Interviewer: The target is the type VII secretion system (Wss) protein ESAT-6 from Brachybacterium.

Target sequence: MKKGMNPEAVEQMGTTAETSGEDVNTIYTTVQGRVTDFDWTGEDRDKYVSEFEGTLGGLVQDVVTQLGEFAERAKKNAQQQREASS

Starting antibody Fv, numbered sequentially along each chain: VH: QVQLVQSGAEVKKPGASVKVSCKASGYHFILPSIHWVRQAPGQGLEWMGTIKTYNGKTNYAQKFQGRVSMTRDTSTSTVYMELSSLRYEDTAVYYCARGQKRISPSDPDRVSEYLDYWGQGTLVTVSS VL: QSVLTQPASVSGSPGQSITISCTGTSSDVIRDSYVSWYQQHPGKAPKLMIYEDSRRRSGVSSRFSGSKSGNTASLTISGLQAEDEADYYCFSSVGSGHYVFGGGTKLTVL

The two are predicted to dock like this:
Amino acid sequence: MKKGMNPEAVEQMGTTAETSGEDVNTIYTTVQGRVTDFDWTGEDRDKYVSEFEGTLGGLVQDVVTQLGEFAERAKKNAQQQREASS
Amino acid sequence: QVQLVQSGAEVKKPGASVKVSCKASGYHFILPSIHWVRQAPGQGLEWMGTIKTYNGKTNYAQKFQGRVSMTRDTSTSTVYMELSSLRYEDTAVYYCARGQKRISPSDPDRVSEYLDYWGQGTLVTVSS
Amino acid sequence: QSVLTQPASVSGSPGQSITISCTGTSSDVIRDSYVSWYQQHPGKAPKLMIYEDSRRRSGVSSRFSGSKSGNTASLTISGLQAEDEADYYCFSSVGSGHYVFGGGTKLTVL
């Protein structure tokens, strides 16, 4: 019978969350670069770029932050479980 | 507009430490990384290391391992580079630069990283 | 020595084309990584010109182009102008989250 997760599995969850945050960040910056490099000028471009960075950029920042906090807590939990079993 | 503003010039004695700041504005600070690059007088650019601003993890060039420390403060959007045990050859201009990443269109496992915005540079002079 | 080798200097006359090379000392560095190119005028911070081997940064003149063949990346400047006189650096990953600049090339416009 399983009574919670072992430290290695908890640490892997943390690593996965950290890697996922890096991937989300990189996808956003990839799209951001394509949006800002598109051969397009004028008020419509500036408005679109501003809305993209203001709205989507803010949401991405929140997601990356939350994944980083989850990863940190998972790694700390795994370390505490190892210390308790020593 | 994206801006990286560095702290002012410093004069230090051999054996001391220096801490240079780099304040970012005009973008979401935690998404791109920050790189530190130095240039000794009359010399080329030398990569020192990088910090991921969202989690604070670093990679340092082997030459500086053990002497360099990079940190960030997300509440002030500022990155710091500290170089300890200064020597005369550490006299240089120190730059921070924003690392922008892109996924390759032809290979999603390949990621490019390039330095699209640079700070103005901070002269650190090591003299007795 | 840098892992990326550039000629120390190149020169050309106004209106001519010149090419600056960047060659990896290991055959895998340039071939397997993206290269970016930076221009630096005296007393100024470097400026990104080319990224991902051949993409021009927005606002950079079409006189600048980048290419890569095998283990050598190249920056070509056509229609040389006096303001092109500067130092030029290539930059690439060497794996495991580490990066390196080439030794730099001084371009003189005669």

Designer: Every structure and binding effect here is a computed prediction, not a measurement.

Interviewer: Would you expect heavy-chain H28Y, L31V and I103S together to loosen the binder's hold?

Designer: Yes, it is predicted to loosen. In the parent, H28 hydrogen-bonds to the backbone of target E53 and G58, L31 lies against target N25, Y28, V60 and V64, and I103 against target T26 and I27. The variant has no reliable pose. Shrinking two hydrophobic side chains may cost packing, but no single change can be blamed.

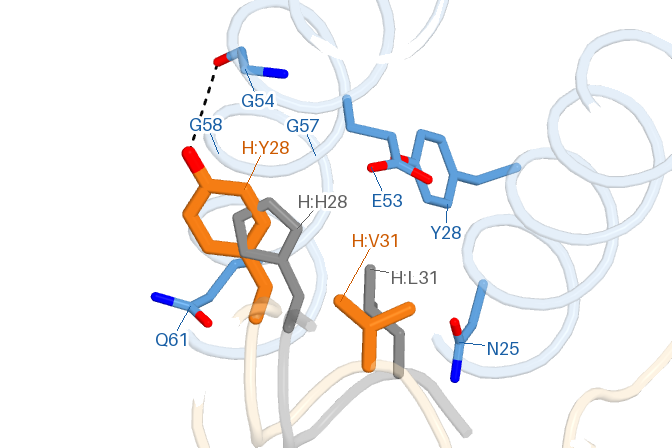
Heavy-chain L31V and H28Y near target N25, Y28, E53 and G58, with old side chains gray, new ones orange and target residues blue. The close-ups each come from a single predicted structure, whose polar contacts are dashed; some don't hold up in repeat predictions, and the text doesn't count them.

Interviewer: Do heavy-chain Q100K, D109Y and R110K push affinity up or down?

Designer: Down, in the prediction. Q100, in CDR-H3, rests on target T29 and hydrogen-bonds to target Q32, while the other two lack stable contacts. The variant cannot be placed with confidence, so the cause is unclear.

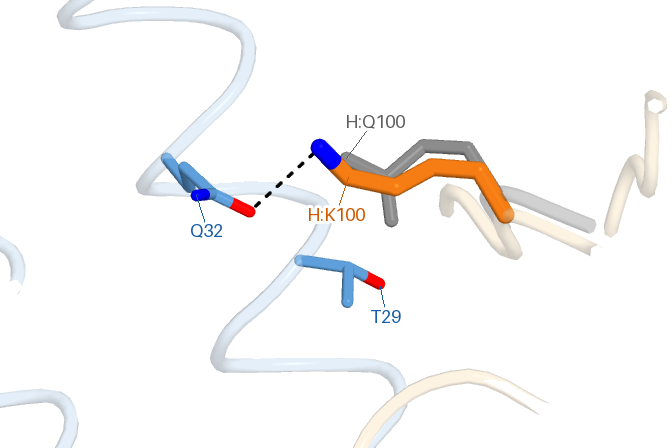
Heavy-chain Q100K with target T29 and Q32.

Interviewer: Is light-chain S58T likely to gain or lose affinity?

Designer: Likely neither, so the parent stays. This CDR-L2 serine has no lasting contact. Threonine adds a hydrogen bond to the backbone of target D37, apparently to little effect.

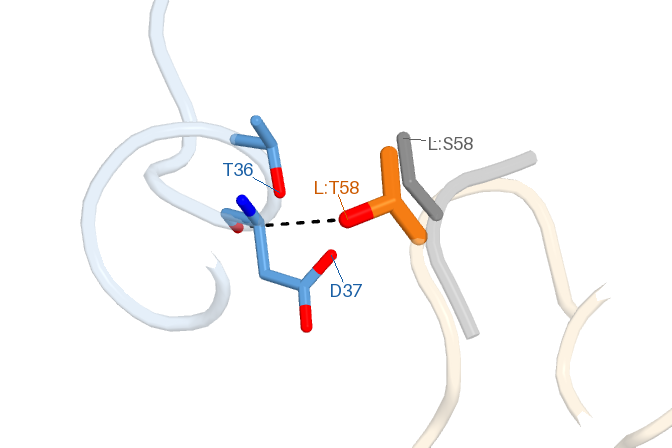
Light-chain S58T with target T36 and D37.

Interviewer: Describe the change in predicted affinity from heavy-chain I30F.

Designer: It falls. I30, in CDR-H1, sits against target Q61 and V64, and with phenylalanine no convincing pose emerges. A rigid ring may be too bulky against that helix.

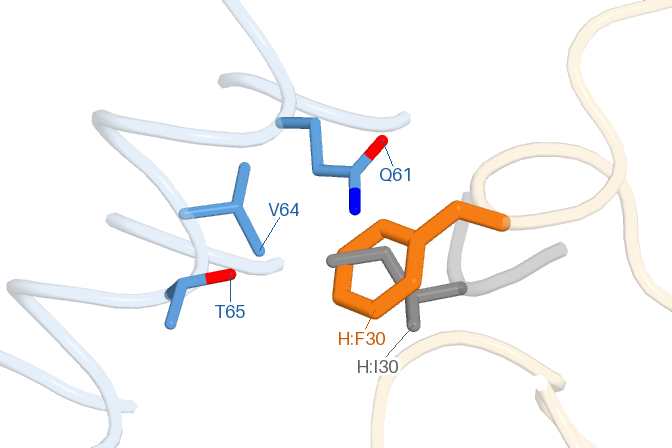
Heavy-chain I30F with target Q61, V64 and T65.

Interviewer: Characterise the binding outcome of heavy-chain Y54K.

Designer: Predicted binding is impaired. Y54, in CDR-H2, hydrogen-bonds to target E22 and touches both it and target V64. Lysine might seem a partner for that glutamate, but the pose becomes uncertain. Perhaps a charge is a poor neighbour for the valine.

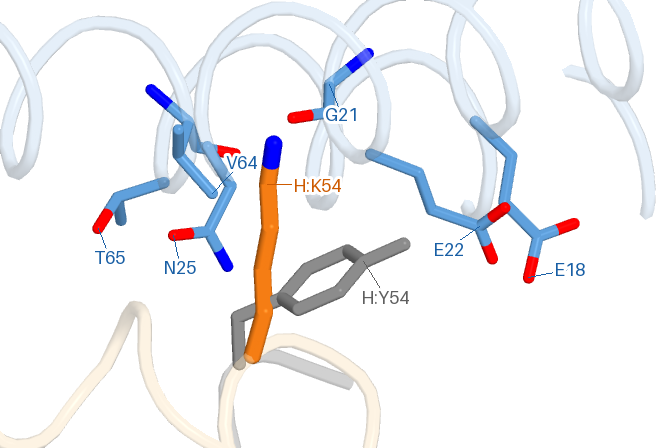
Heavy-chain Y54K, laid onto the earlier design's pose, with target E22 and V64.

Interviewer: Would you expect heavy-chain R102Y to loosen the hold?

Designer: No, the modelled hold tightens, and this becomes the parent. R102 puts a positive charge beside target R34. Tyrosine instead lies against target T30 and R34 and hydrogen-bonds to the latter. Light-chain E52 also gains a salt bridge to target R34, though heavy-chain I103 leaves target I27. Replacing repulsion with packing probably explains the gain.

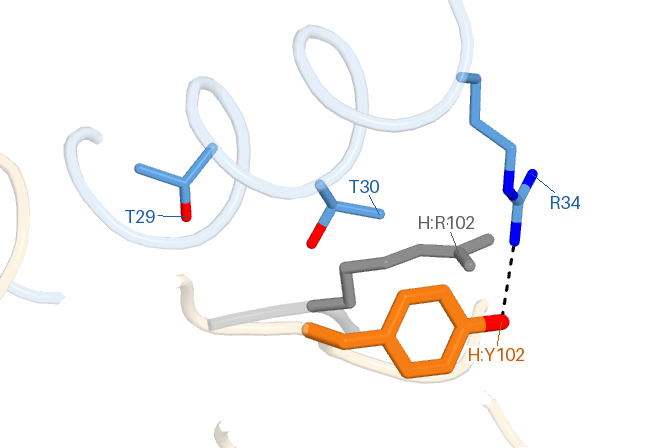
Heavy-chain R102Y with target T29, T30 and R34.

Interviewer: Which way do light-chain R57E and S58D push affinity?

Designer: Down, by prediction. In the current parent, R57 grazes target D37, while S58 rests on it and hydrogen-bonds to it through the backbone. The variant has no dependable pose, plausibly because it brings two acids up to an aspartate.

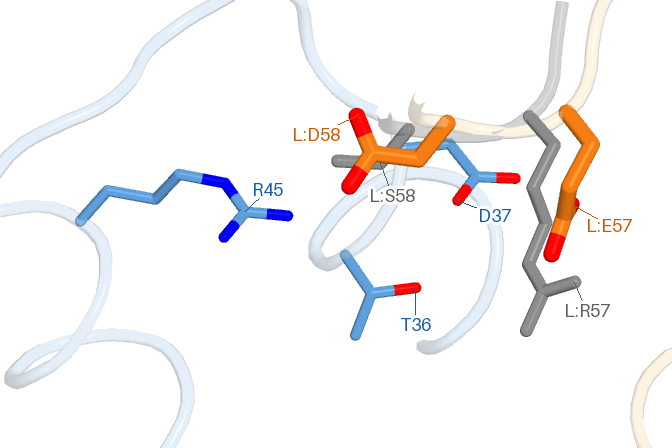
Light-chain S58D and R57E with target T36, D37 and R45.

Interviewer: Assess whether heavy-chain H28R, Y54I and Q100L together gain or lose affinity.

Designer: They are likely to gain, and all three carry forward. R28 keeps histidine's contact with target G57 and its bond to the target E53 backbone, trades the G58 backbone bond for G54, and hydrogen-bonds to target Q61. I54 keeps target V64 but leaves E22. L100 keeps target T29 but loses the Q32 bond. Elsewhere, heavy-chain I30 and L31 leave target V64, and heavy-chain N55 releases target E18. Arginine's reach and more hydrophobic packing may outweigh those losses, but the credit cannot be divided.

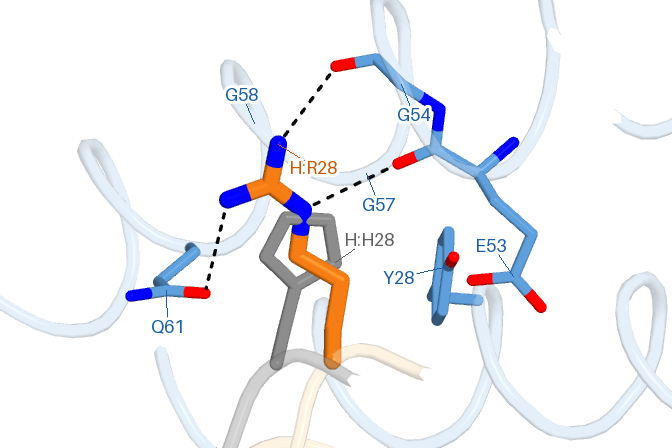
Heavy-chain H28R with target E53, G54, G57 and Q61.

Interviewer: What happens to predicted affinity with heavy-chain R28K?

Designer: It holds steady, and arginine stays. Lysine loses the contacts with target G54 and G57 but still hydrogen-bonds to target E53 and Q61, while heavy-chain L31 picks up G57. Either long, basic side chain seems to serve.

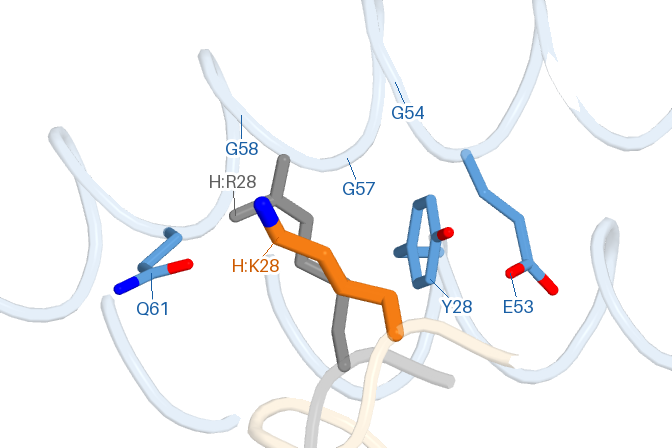
Heavy-chain R28K with target E53, G54, G57 and Q61.

Interviewer: Characterise the outcome of heavy-chain L31Y.

Designer: Predicted binding is severely impaired. Leucine lies on target Y28 and V60, its backbone bonded to target N25. Tyrosine loses that bond, yet touches more of the target and hydrogen-bonds to the backbone of target G57 and Q61. The contacts alone don't explain the drop. Neighbouring binder residues find new partners, so the ring may be displacing the loops.

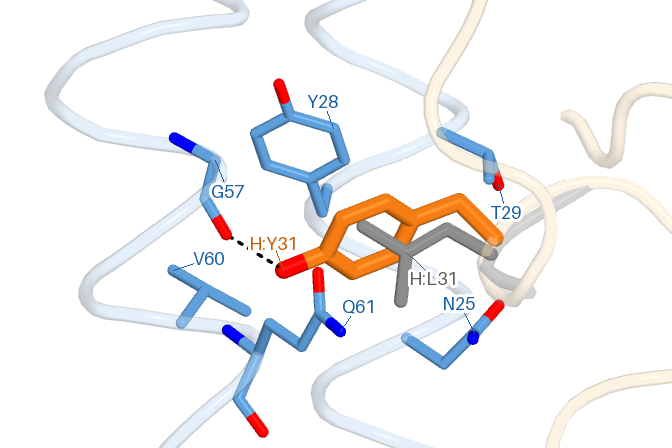
Heavy-chain L31Y with target N25, Y28, G57, V60 and Q61.

Interviewer: Would you expect heavy-chain I30L to loosen the hold?

Designer: No, it is predicted to tighten, giving a new parent. Both residues rest on target Q61. Heavy-chain L31 gains target G57, while heavy-chain R28 loses its Q61 bond. Those shifts explain little, but leucine's branching may fit better without phenylalanine's bulk.

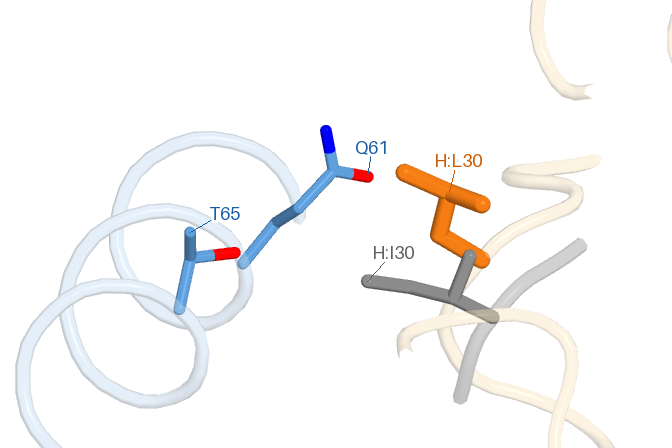
Heavy-chain I30L with target Q61 and T65.

Interviewer: Do heavy-chain P32R and light-chain I30V move affinity up or down?

Designer: Up, in the prediction, and both are kept. Proline only brushes target T29 and Q32, whereas arginine hydrogen-bonds to Q32, although heavy-chain K101 loses its backbone bonding to target T30. Light-chain position 30 has no stable contact either way. Arginine's reach is a plausible explanation, but neither change is tested alone.

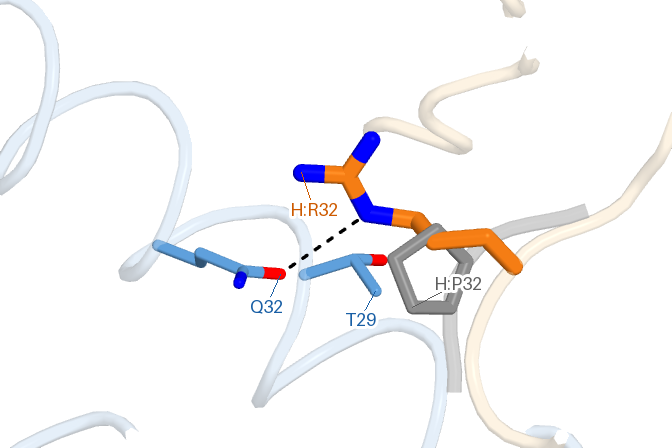
Heavy-chain P32R with target T29 and Q32.

Interviewer: Is heavy-chain K101N with light-chain Y51K and S58N likely to gain or lose affinity?

Designer: Likely to lose, so the parent stays. K101 lies on target T26 with a backbone bond to target T29; asparagine bonds to target N25 instead. Framework Y51 trades packing and a hydrogen bond with target D37 for a salt bridge, while position 58 still touches D37. Heavy-chain Y102 loses its target T30 contact and R34 bond, and heavy-chain I103 its backbone bond to T30. That weakened CDR-H3 grip may be the cost, whichever change causes it.

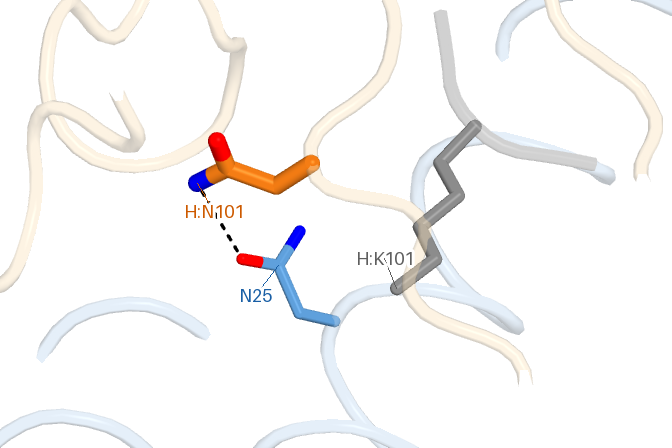
Heavy-chain K101N with target N25, the old binder laid onto the new pose.

Interviewer: Describe what heavy-chain I54E does to predicted affinity.

Designer: It falls steeply. Glutamate still touches target V64 and adds a hydrogen bond to target N25, but the backbone bond to N25 passes from heavy-chain L31 to L30. An acid near target E22 may be repelled. Since lysine also fares poorly, this position seems to prefer an uncharged, hydrophobic side chain.

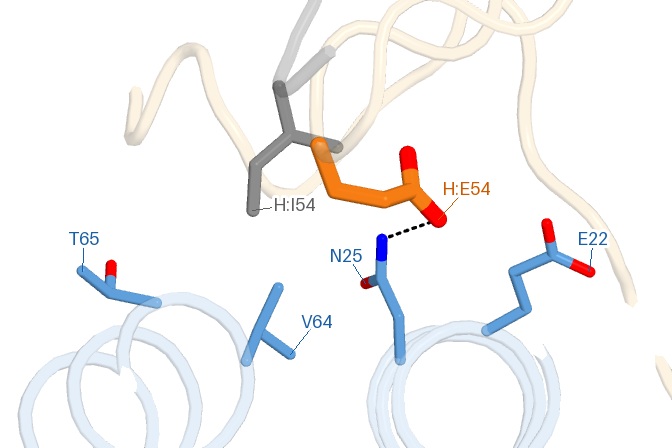
Heavy-chain I54E with target E22, N25 and V64.

Interviewer: What is the binding outcome of light-chain S54N?

Designer: Predicted binding is essentially unchanged, and serine stays. Neither residue makes lasting contact with the target from this CDR-L2 position.

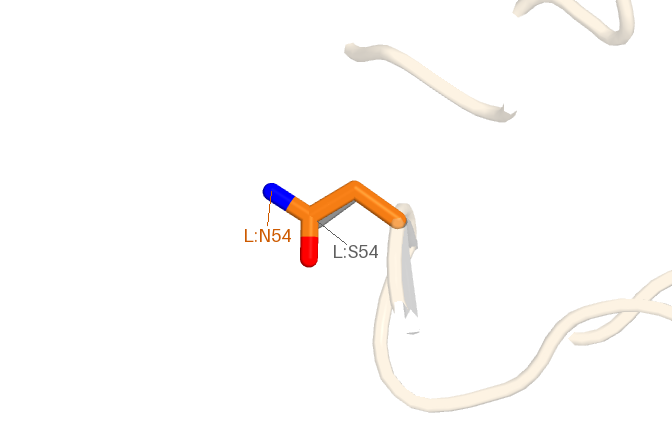
Light-chain S54N, with no target residue close enough to draw.

Interviewer: Would you expect light-chain V94I and H98Y to loosen the hold?

Designer: No, the modelled hold is about the same, and neither is kept. These CDR-L3 positions have no stable target contact before or after.

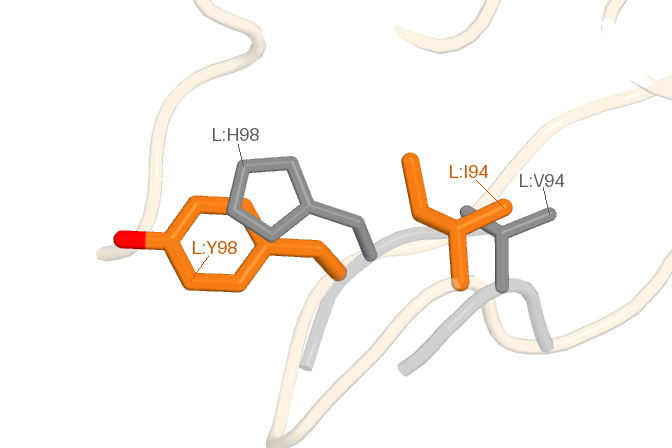
Light-chain V94I and H98Y, with no target residue close enough to draw.

Interviewer: Which design is best overall?

Designer: The one with heavy-chain H28R, I30L, P32R, Y54I, Q100L and R102Y, plus light-chain I30V. Its predicted binding is far better than the start's, with moderate confidence in the interface.

Its sequence: VH: QVQLVQSGAEVKKPGASVKVSCKASGYRFLLRSIHWVRQAPGQGLEWMGTIKTINGKTNYAQKFQGRVSMTRDTSTSTVYMELSSLRYEDTAVYYCARGLKYISPSDPDRVSEYLDYWGQGTLVTVSS VL: QSVLTQPASVSGSPGQSITISCTGTSSDVVRDSYVSWYQQHPGKAPKLMIYEDSRRRSGVSSRFSGSKSGNTASLTISGLQAEDEADYYCFSSVGSGHYVFGGGTKLTVL

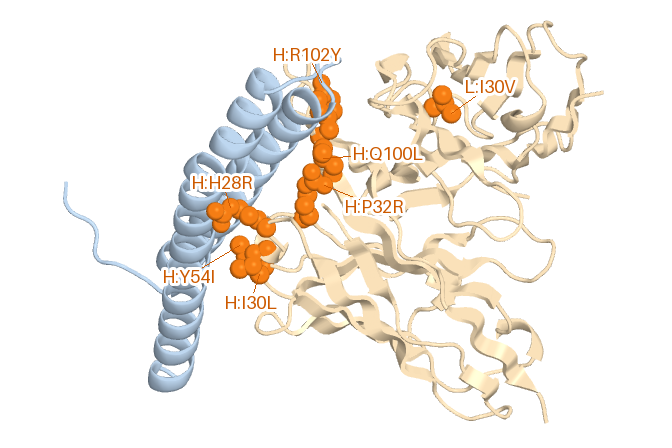
The whole final complex, target pale blue and binder pale orange, with side chains that differ from the start as orange spheres.

Interviewer: What does this target want from a binder?

Designer: The predictions favor heavy-chain loops lying across its helices. In CDR-H1, that means arginine or lysine at 28 near target E53, leucine at 30 on target Q61, leucine at 31 on target Y28 and V60, and probably arginine at 32 for target Q32. In CDR-H2, hydrophobic I54 covers target V64, while K52 and K57 pair with target E22 and E18.

In CDR-H3, L100, K101 and I103 cover target T26 and T29, and uncharged Y102 meets target T30 and R34. Light-chain E52 pairs with that arginine, and light-chain Y51 and S58 meet target D37.

The predictions disfavor aromatic rings at heavy-chain 30 and 31, either charge at heavy-chain 54, arginine at heavy-chain 102, and paired acids beside target D37. They also show that extra contacts need not mean a better fit.